# Fitting a nanobody to a Lactobacillus DUF3173 protein

A lysine near the end of a helix offers a binder three things at once: a positive tip, a greasy stem and a backbone open to hydrogen bonding. It sits in the site studied here, on a DUF3173 family protein from Lactobacillus. The binder is a 125-residue nanobody, with binding loops CDR1 to CDR3.

The target sequence: MKKEFVDYNDLRKLGFGENQARRIIRITKQTLVKAGYGFYNGRRVGLVPYTAVCKILALPDKEGDRNANN

The starting nanobody: EVQLVESGGGLVQPGGSLRLSCAASGVTSGNSAMGWFRQAPGKGREFVATHLLTSTIYRTNYADSVKGRFTISRDNAGNSVYLQMNSLRAEDTAVYYCLFLLLSLGGSFGIDEYWGQGTQVTVSS

Structure prediction before any mutation:
Amino acid sequence: MKKEFVDYNDLRKLGFGENQARRIIRITKQTLVKAGYGFYNGRRVGLVPYTAVCKILALPDKEGDRNANN
Amino acid sequence: EVQLVESGGGLVQPGGSLRLSCAASGVTSGNSAMGWFRQAPGKGREFVATHLLTSTIYRTNYADSVKGRFTISRDNAGNSVYLQMNSLRAEDTAVYYCLFLLLSLGGSFGIDEYWGQGTQVTVSS
């Protein structure tokens, strides 16, 4: 099953260290709160959208997602 | 469908070496992480090493307990990952599981997670 939300353990599986994985989660939550998603202001919220993480890590996130007609 | 085939486990004396291999088939994407977790009897599955390779990121990471002794490497052309285990200790005894994370970046964003069946590593006098 495709995970559209990721947590600390998923980031560790991707090869990020403990401090890096925690920092990625924290920054992603802060970014989402600033964008109006107050749900992510919770201290116990540990799942964040994969797409938000991709933006923070500068992973490629646009190629196969374009409509051919656009 | 992605399938993982692990090999290279066995019985070795303390201080010895083993090389684990994991081959992924059914994969067409280049954006992925491959790595190893291990599980000793009665314990949880623990991180050992990961190799992440995307068009923008190359990175490896190791558990503190294996740094300097284990080396992860990857054959990009074959979608195979290897774990060279040197200076083995009794506490390295475990079933070692290959992990493959497929990073979908087009059409449908997300991570698909695949695990191997495991290969036993036993370090014993």

That lysine is the target's K13. Numbering runs sequentially along each chain and follows no antibody scheme. Every structure and outcome here is computed, and none has been confirmed by experiment. Each variant makes one substitution in the incumbent, the best design so far, and is judged against it.

## 1. What does L103P do in CDR3?

The binder's L103 rests against the target's L14. Proline here is predicted to impair binding severely, and no reliable pose emerges. Its ring restricts the backbone and reaches less far than leucine, so both loop shape and hydrophobic contact may suffer.

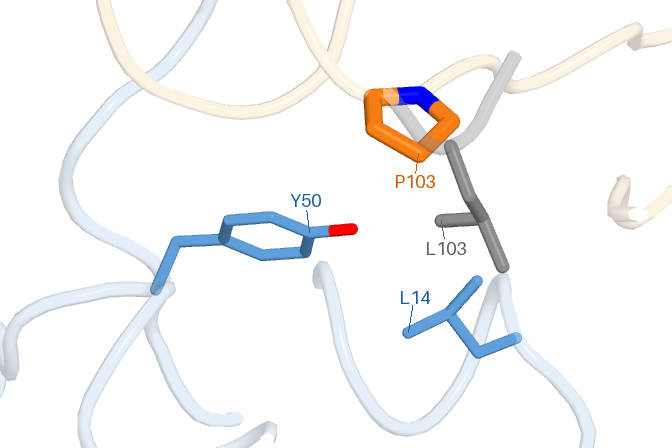
L103P is overlaid on the earlier pose near target L14 and Y50, with the old side chain gray, the new one orange and target residues blue. Here and below, any dashes link polar atoms that lie close in one sampled model; some don't hold up in repeat predictions, and the text doesn't count them.

## 2. How does S55N fare in CDR2?

The binder's S55 only grazes the target's P60. S55N is predicted to leave binding essentially unchanged. Asparagine reaches P60, but the binder's T56 loses that same contact and its L52 leaves target L14, so gain and loss may cancel.

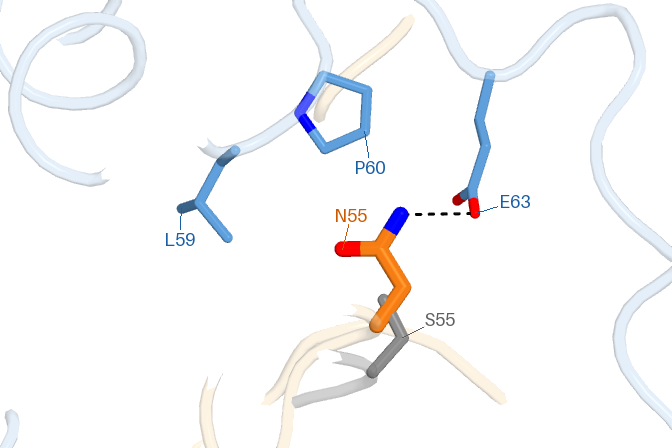
S55N is shown with target L59, P60 and E63.

## 3. What about S55V?

S55V puts a nonpolar branch in place of the same serine at the edge of target P60. Again, predicted binding hardly moves. Valine meets P60 and the binder's I57 picks up target L57, while its L105 slips off target Y50. This position seems tolerant of polar and nonpolar groups alike.

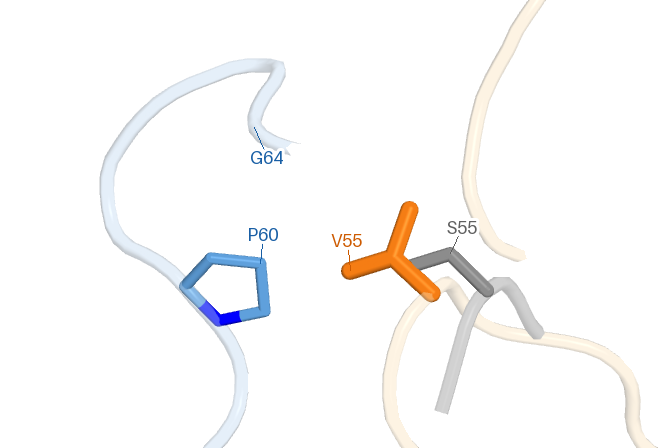
S55V is shown with target P60 and G64.

## 4. What follows from adding a methyl group with G110A?

In CDR3, G110 lies just within reach of the target's K2, K3 and Y50. Alanine is predicted to impair binding, and the complex has no dependable pose. Glycine's faint contacts explain little, but the loop may need its backbone freedom or its small size.

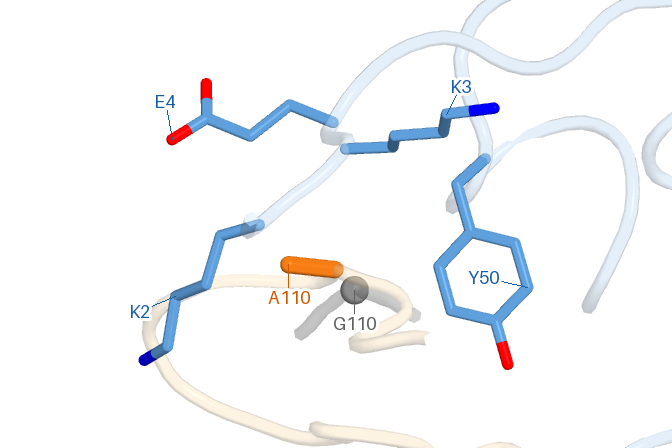
G110A is shown with target K2, K3, E4 and Y50.

## 5. Can R59L trade charge for hydrophobicity?

The binder's R59, in CDR2, lies against target F16 and hydrogen-bonds to target Q20. R59L is predicted to impair binding sharply, leaving the pose uncertain. Leucine could plausibly cover an aromatic ring, but it has no polar tip to offer Q20.

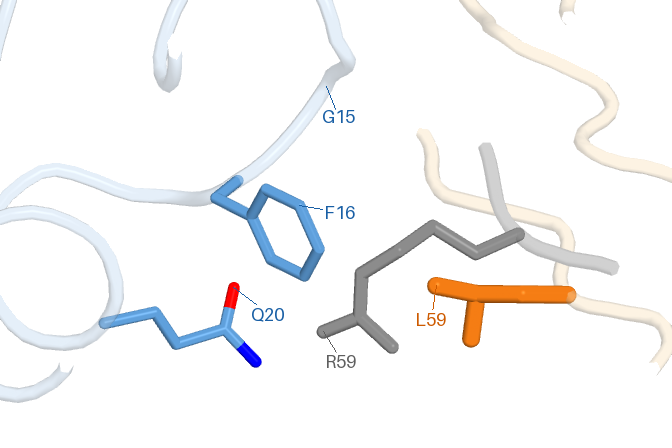
R59L is shown with target G15, F16 and Q20.

## 6. What happens when F109G removes a ring?

F109 in CDR3 touches the target's Y50, T51 and D61. The predicted effect of glycine is negligible. It merely brushes target K2, E4 and Y50, and the binder's L105 exchanges target Y50 for K62 and E63. The ring appears dispensable, perhaps because neighboring contacts can rearrange.

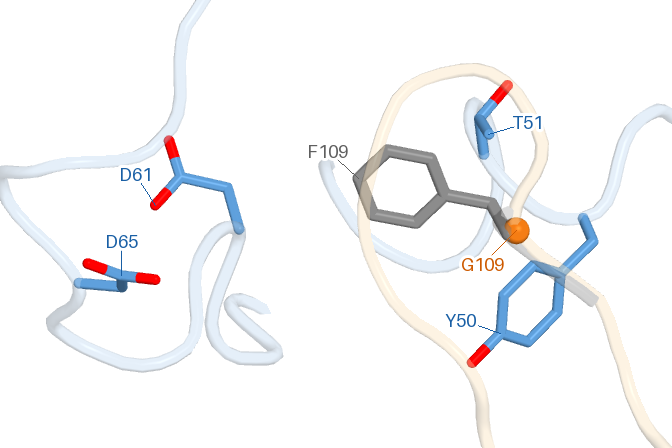
F109G is shown with target Y50, T51, D61 and D65.

## 7. How does L52S affect CDR2?

The binder's L52 spans two hydrophobic target residues, L14 and F16. With serine, binding is predicted to be greatly impaired, and no convincing pose is found. A small hydroxyl probably covers this patch poorly, though leucine may also support the loop itself.

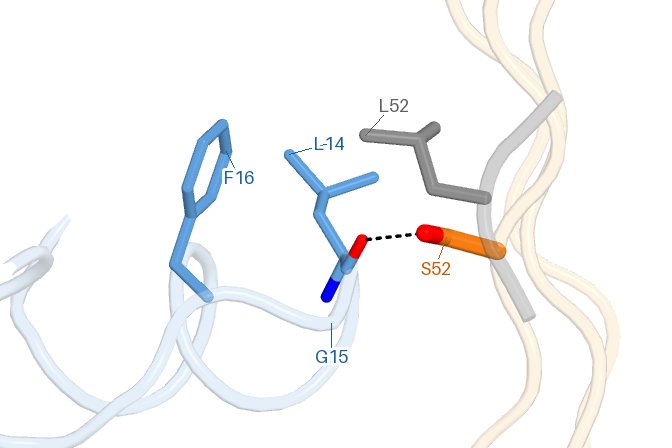
L52S is shown with target L14, G15 and F16.

## 8. Does L101N suit the helix?

L101 in CDR3 leans on the target's K13 and L14. The substitution is predicted to impair binding. Asparagine keeps only L14, and the binder's T50 shifts its hydrogen bond from the backbone of target K13 to that of G15. New contacts with target P60 evidently do not compensate, suggesting that the lysine's stem prefers a nonpolar neighbor.

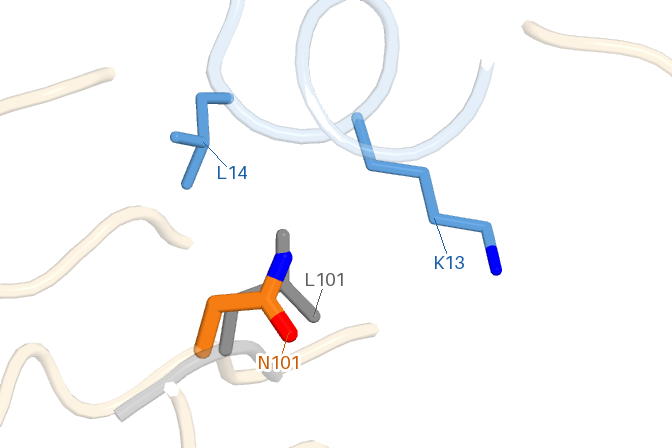
L101N is shown with target K13 and L14.

## 9. How does CDR2 respond to T54P?

The binder's T54 sits against the target's L59. T54P is predicted to impair binding heavily, with no trustworthy pose. Proline removes a backbone hydrogen-bond donor and limits rotation, which may distort the loop.

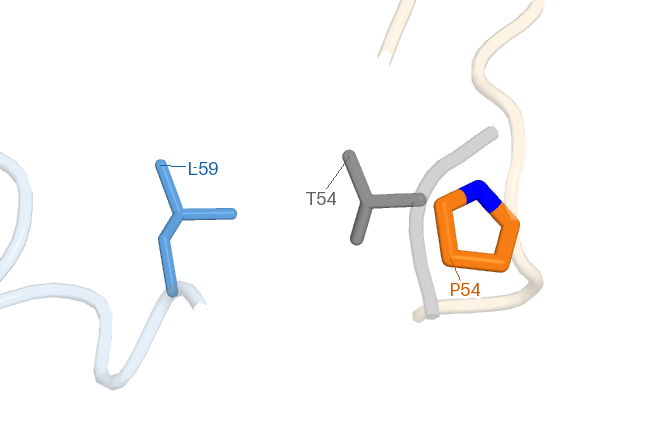
T54P is overlaid on the earlier pose beside target L59.

## 10. Where does R59W lead?

Tryptophan now replaces the binder arginine that contacts target F16 and Q20. This too is predicted to impair binding severely, and the pose is unresolved. Neither leucine nor tryptophan combines length, flexibility and a charged tip, which may be what it takes to engage both residues.

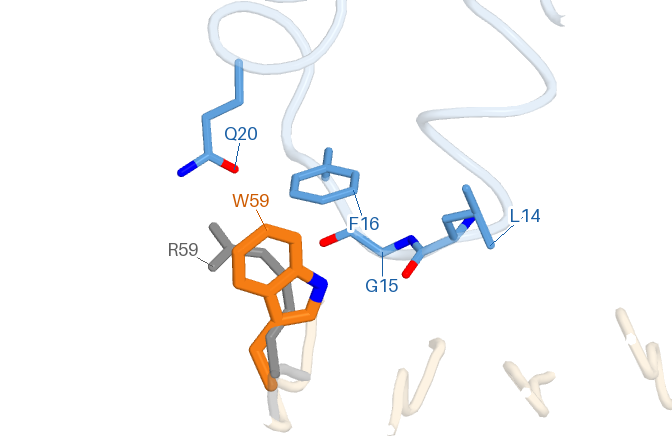
R59W is overlaid on the earlier pose near target L14, G15, F16 and Q20.

## 11. What does T50M change?

The binder's T50, in CDR2, hydrogen-bonds to the backbone of target K13 and nestles against K13, L14 and G15. Methionine is predicted to impair binding. It touches all three but loses the hydrogen bond, and the binder's L52 leaves L14. The exposed backbone likely wants a polar partner.

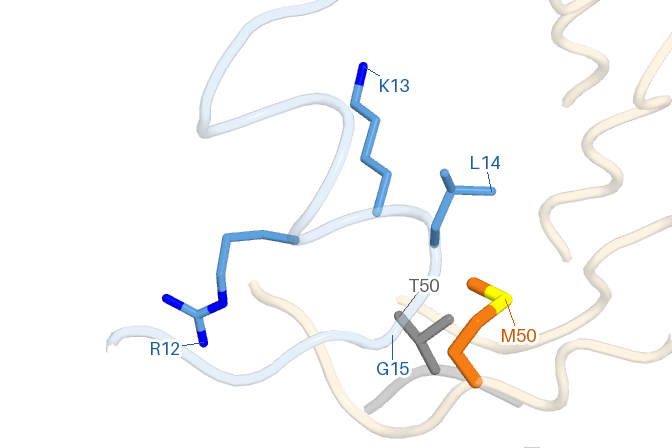
T50M is shown with target R12, K13, L14 and G15.

## 12. How does F109P compare?

F109P swaps the phenylalanine touching target Y50, T51 and D61 for a ring that closes onto the backbone. It is predicted to improve binding, and this variant becomes the incumbent.

Proline keeps Y50 and T51. The backbones of the binder's G106 and S108 gain hydrogen bonds to target D61 and K2, respectively. Since glycine here was neutral, shedding bulk is unlikely to be the whole explanation. Proline may hold CDR3 in a shape that fits.

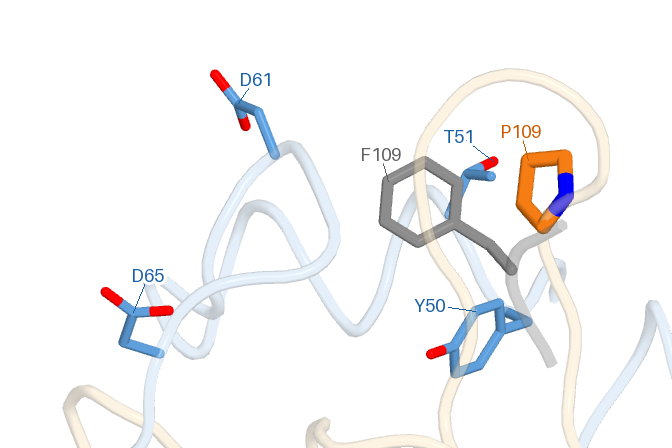
F109P is shown with target Y50, T51, D61 and D65.

## 13. Does T56S make a difference?

In the incumbent, CDR2's T56 skims the target's A58, L59 and P60. Predicted binding stays about level with serine. Its hydroxyl bonds to the A58 backbone, but such a bond at the rim may do little more than replace one with water.

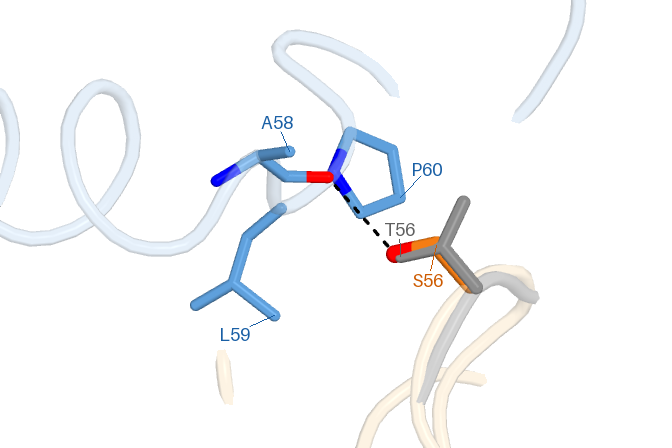
T56S is shown with target A58, L59 and P60.

## 14. What does L105F do to the fit?

L105 in CDR3 now contacts the target's Y50, C54, L59, P60 and D61. L105F is predicted to improve binding, so it joins P109 in a new incumbent.

Phenylalanine keeps the first four partners and exchanges D61 for K62, while the binder's G106 loses its hydrogen bond to D61. A broad ring probably fills this largely nonpolar surface well enough to outweigh that loss.

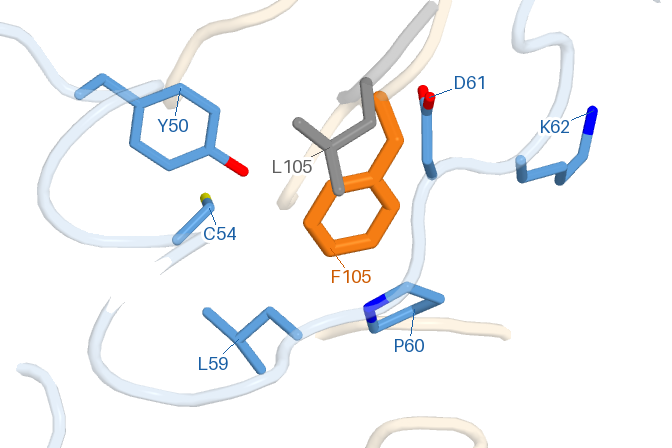
L105F is shown with target Y50, C54, L59, P60, D61 and K62.

## 15. How does G110N play out?

The binder's G110 still makes only glancing contact with target K2, K3 and Y50. Asparagine is predicted to impair binding. It settles against K2, and the binder's D112 bonds to the backbone of target M1, but binder S108 loses both its hydrogen bonds to K2. Together with the alanine result, this suggests that the loop has little tolerance for a side chain here.

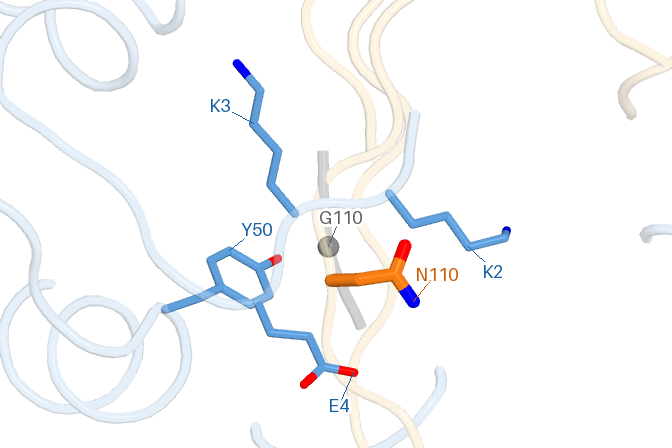
G110N is shown with target K2, K3, E4 and Y50.

## 16. What comes of T50N?

The incumbent's T50 bonds to the backbone of target K13 and touches L14 and G15. T50N is predicted to make no appreciable difference to binding. Asparagine bonds to the backbones of both K13 and L14, while the binder's A33 loses its L14 contact. Set beside methionine, this suggests that a compact polar group matters more than an extra bond.

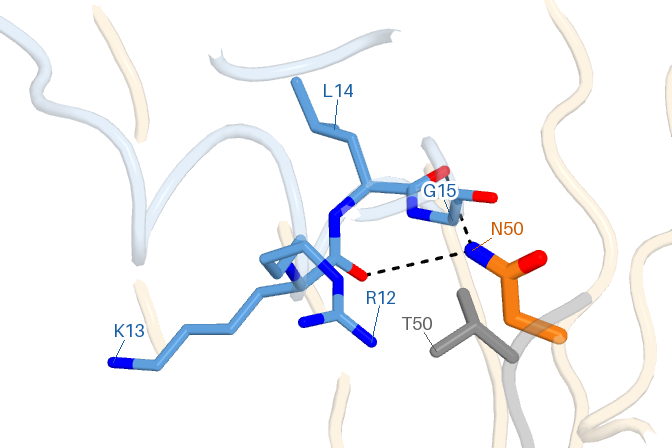
T50N is shown with target R12, K13, L14 and G15.

## 17. What if E113K reverses a charge?

E113 in CDR3 forms salt bridges with the target's K3 and K13, while lying near its negatively charged D10. The reversal is predicted to impair binding drastically, and no credible pose remains. Any attraction to D10 is probably outweighed by losing two salt bridges and facing two like charges.

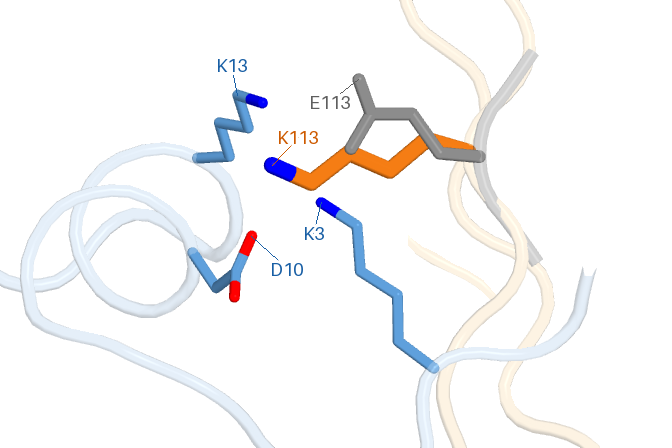
E113K is overlaid on the earlier pose near target K3, D10 and K13.

## 18. How much does T56G matter?

In the current incumbent, T56 bonds to the backbone of target A58 and touches P60. Removing its side chain is predicted to leave binding much the same. Glycine makes no consistent target contact, and the binder's I57 lets go of target L59. As with serine, the position appears to contribute little.

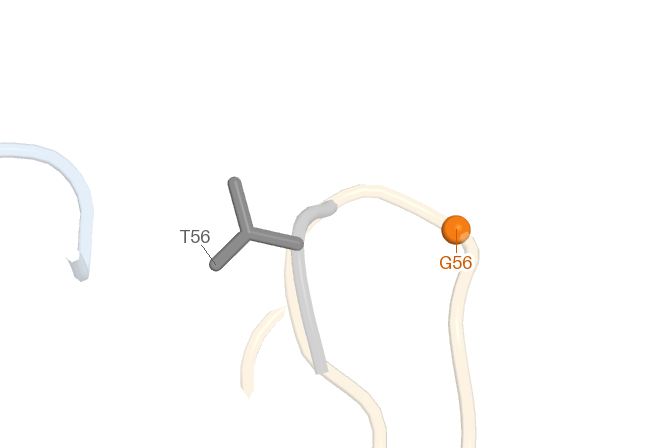
T56G is shown with the old binder overlaid on the new pose and no target residue close enough to draw.

## What does this target want?

The best design carries L105F+F109P. It is predicted to bind much better than the start, though its modelled interface is only moderately certain.

Its sequence: EVQLVESGGGLVQPGGSLRLSCAASGVTSGNSAMGWFRQAPGKGREFVATHLLTSTIYRTNYADSVKGRFTISRDNAGNSVYLQMNSLRAEDTAVYYCLFLLLSFGGSPGIDEYWGQGTQVTVSS

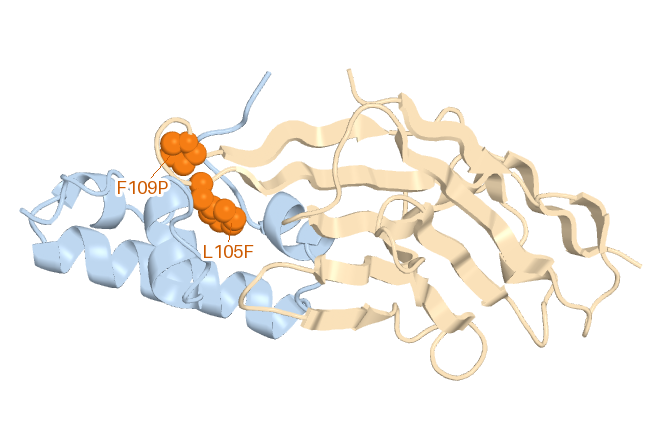
The final complex shows the target in pale blue and the binder in pale orange, with side chains that differ from the start as orange spheres.

Around the target's K13 and L14, the predictions favor leucines at binder positions 101 and 103, a compact hydrogen-bonding residue at 50, and glutamate at 113 to pair with target K3 and K13. Arginine at binder 59 suits target F16 and Q20. Leucine is also favored over serine at binder 52, although it makes no clear target contact in the final model.

On the surface around target Y50, they favor an aromatic ring at binder 105, proline at 109 and glycine at 110. Binder positions 55 and 56 tolerate the changes tried without gaining from them.

The predictions argue against proline at binder 54 or 103, small polar replacements for the leucines at 52 and 101, hydrophobic replacements at 50 or 59, a side chain at 110, and a positive charge at 113.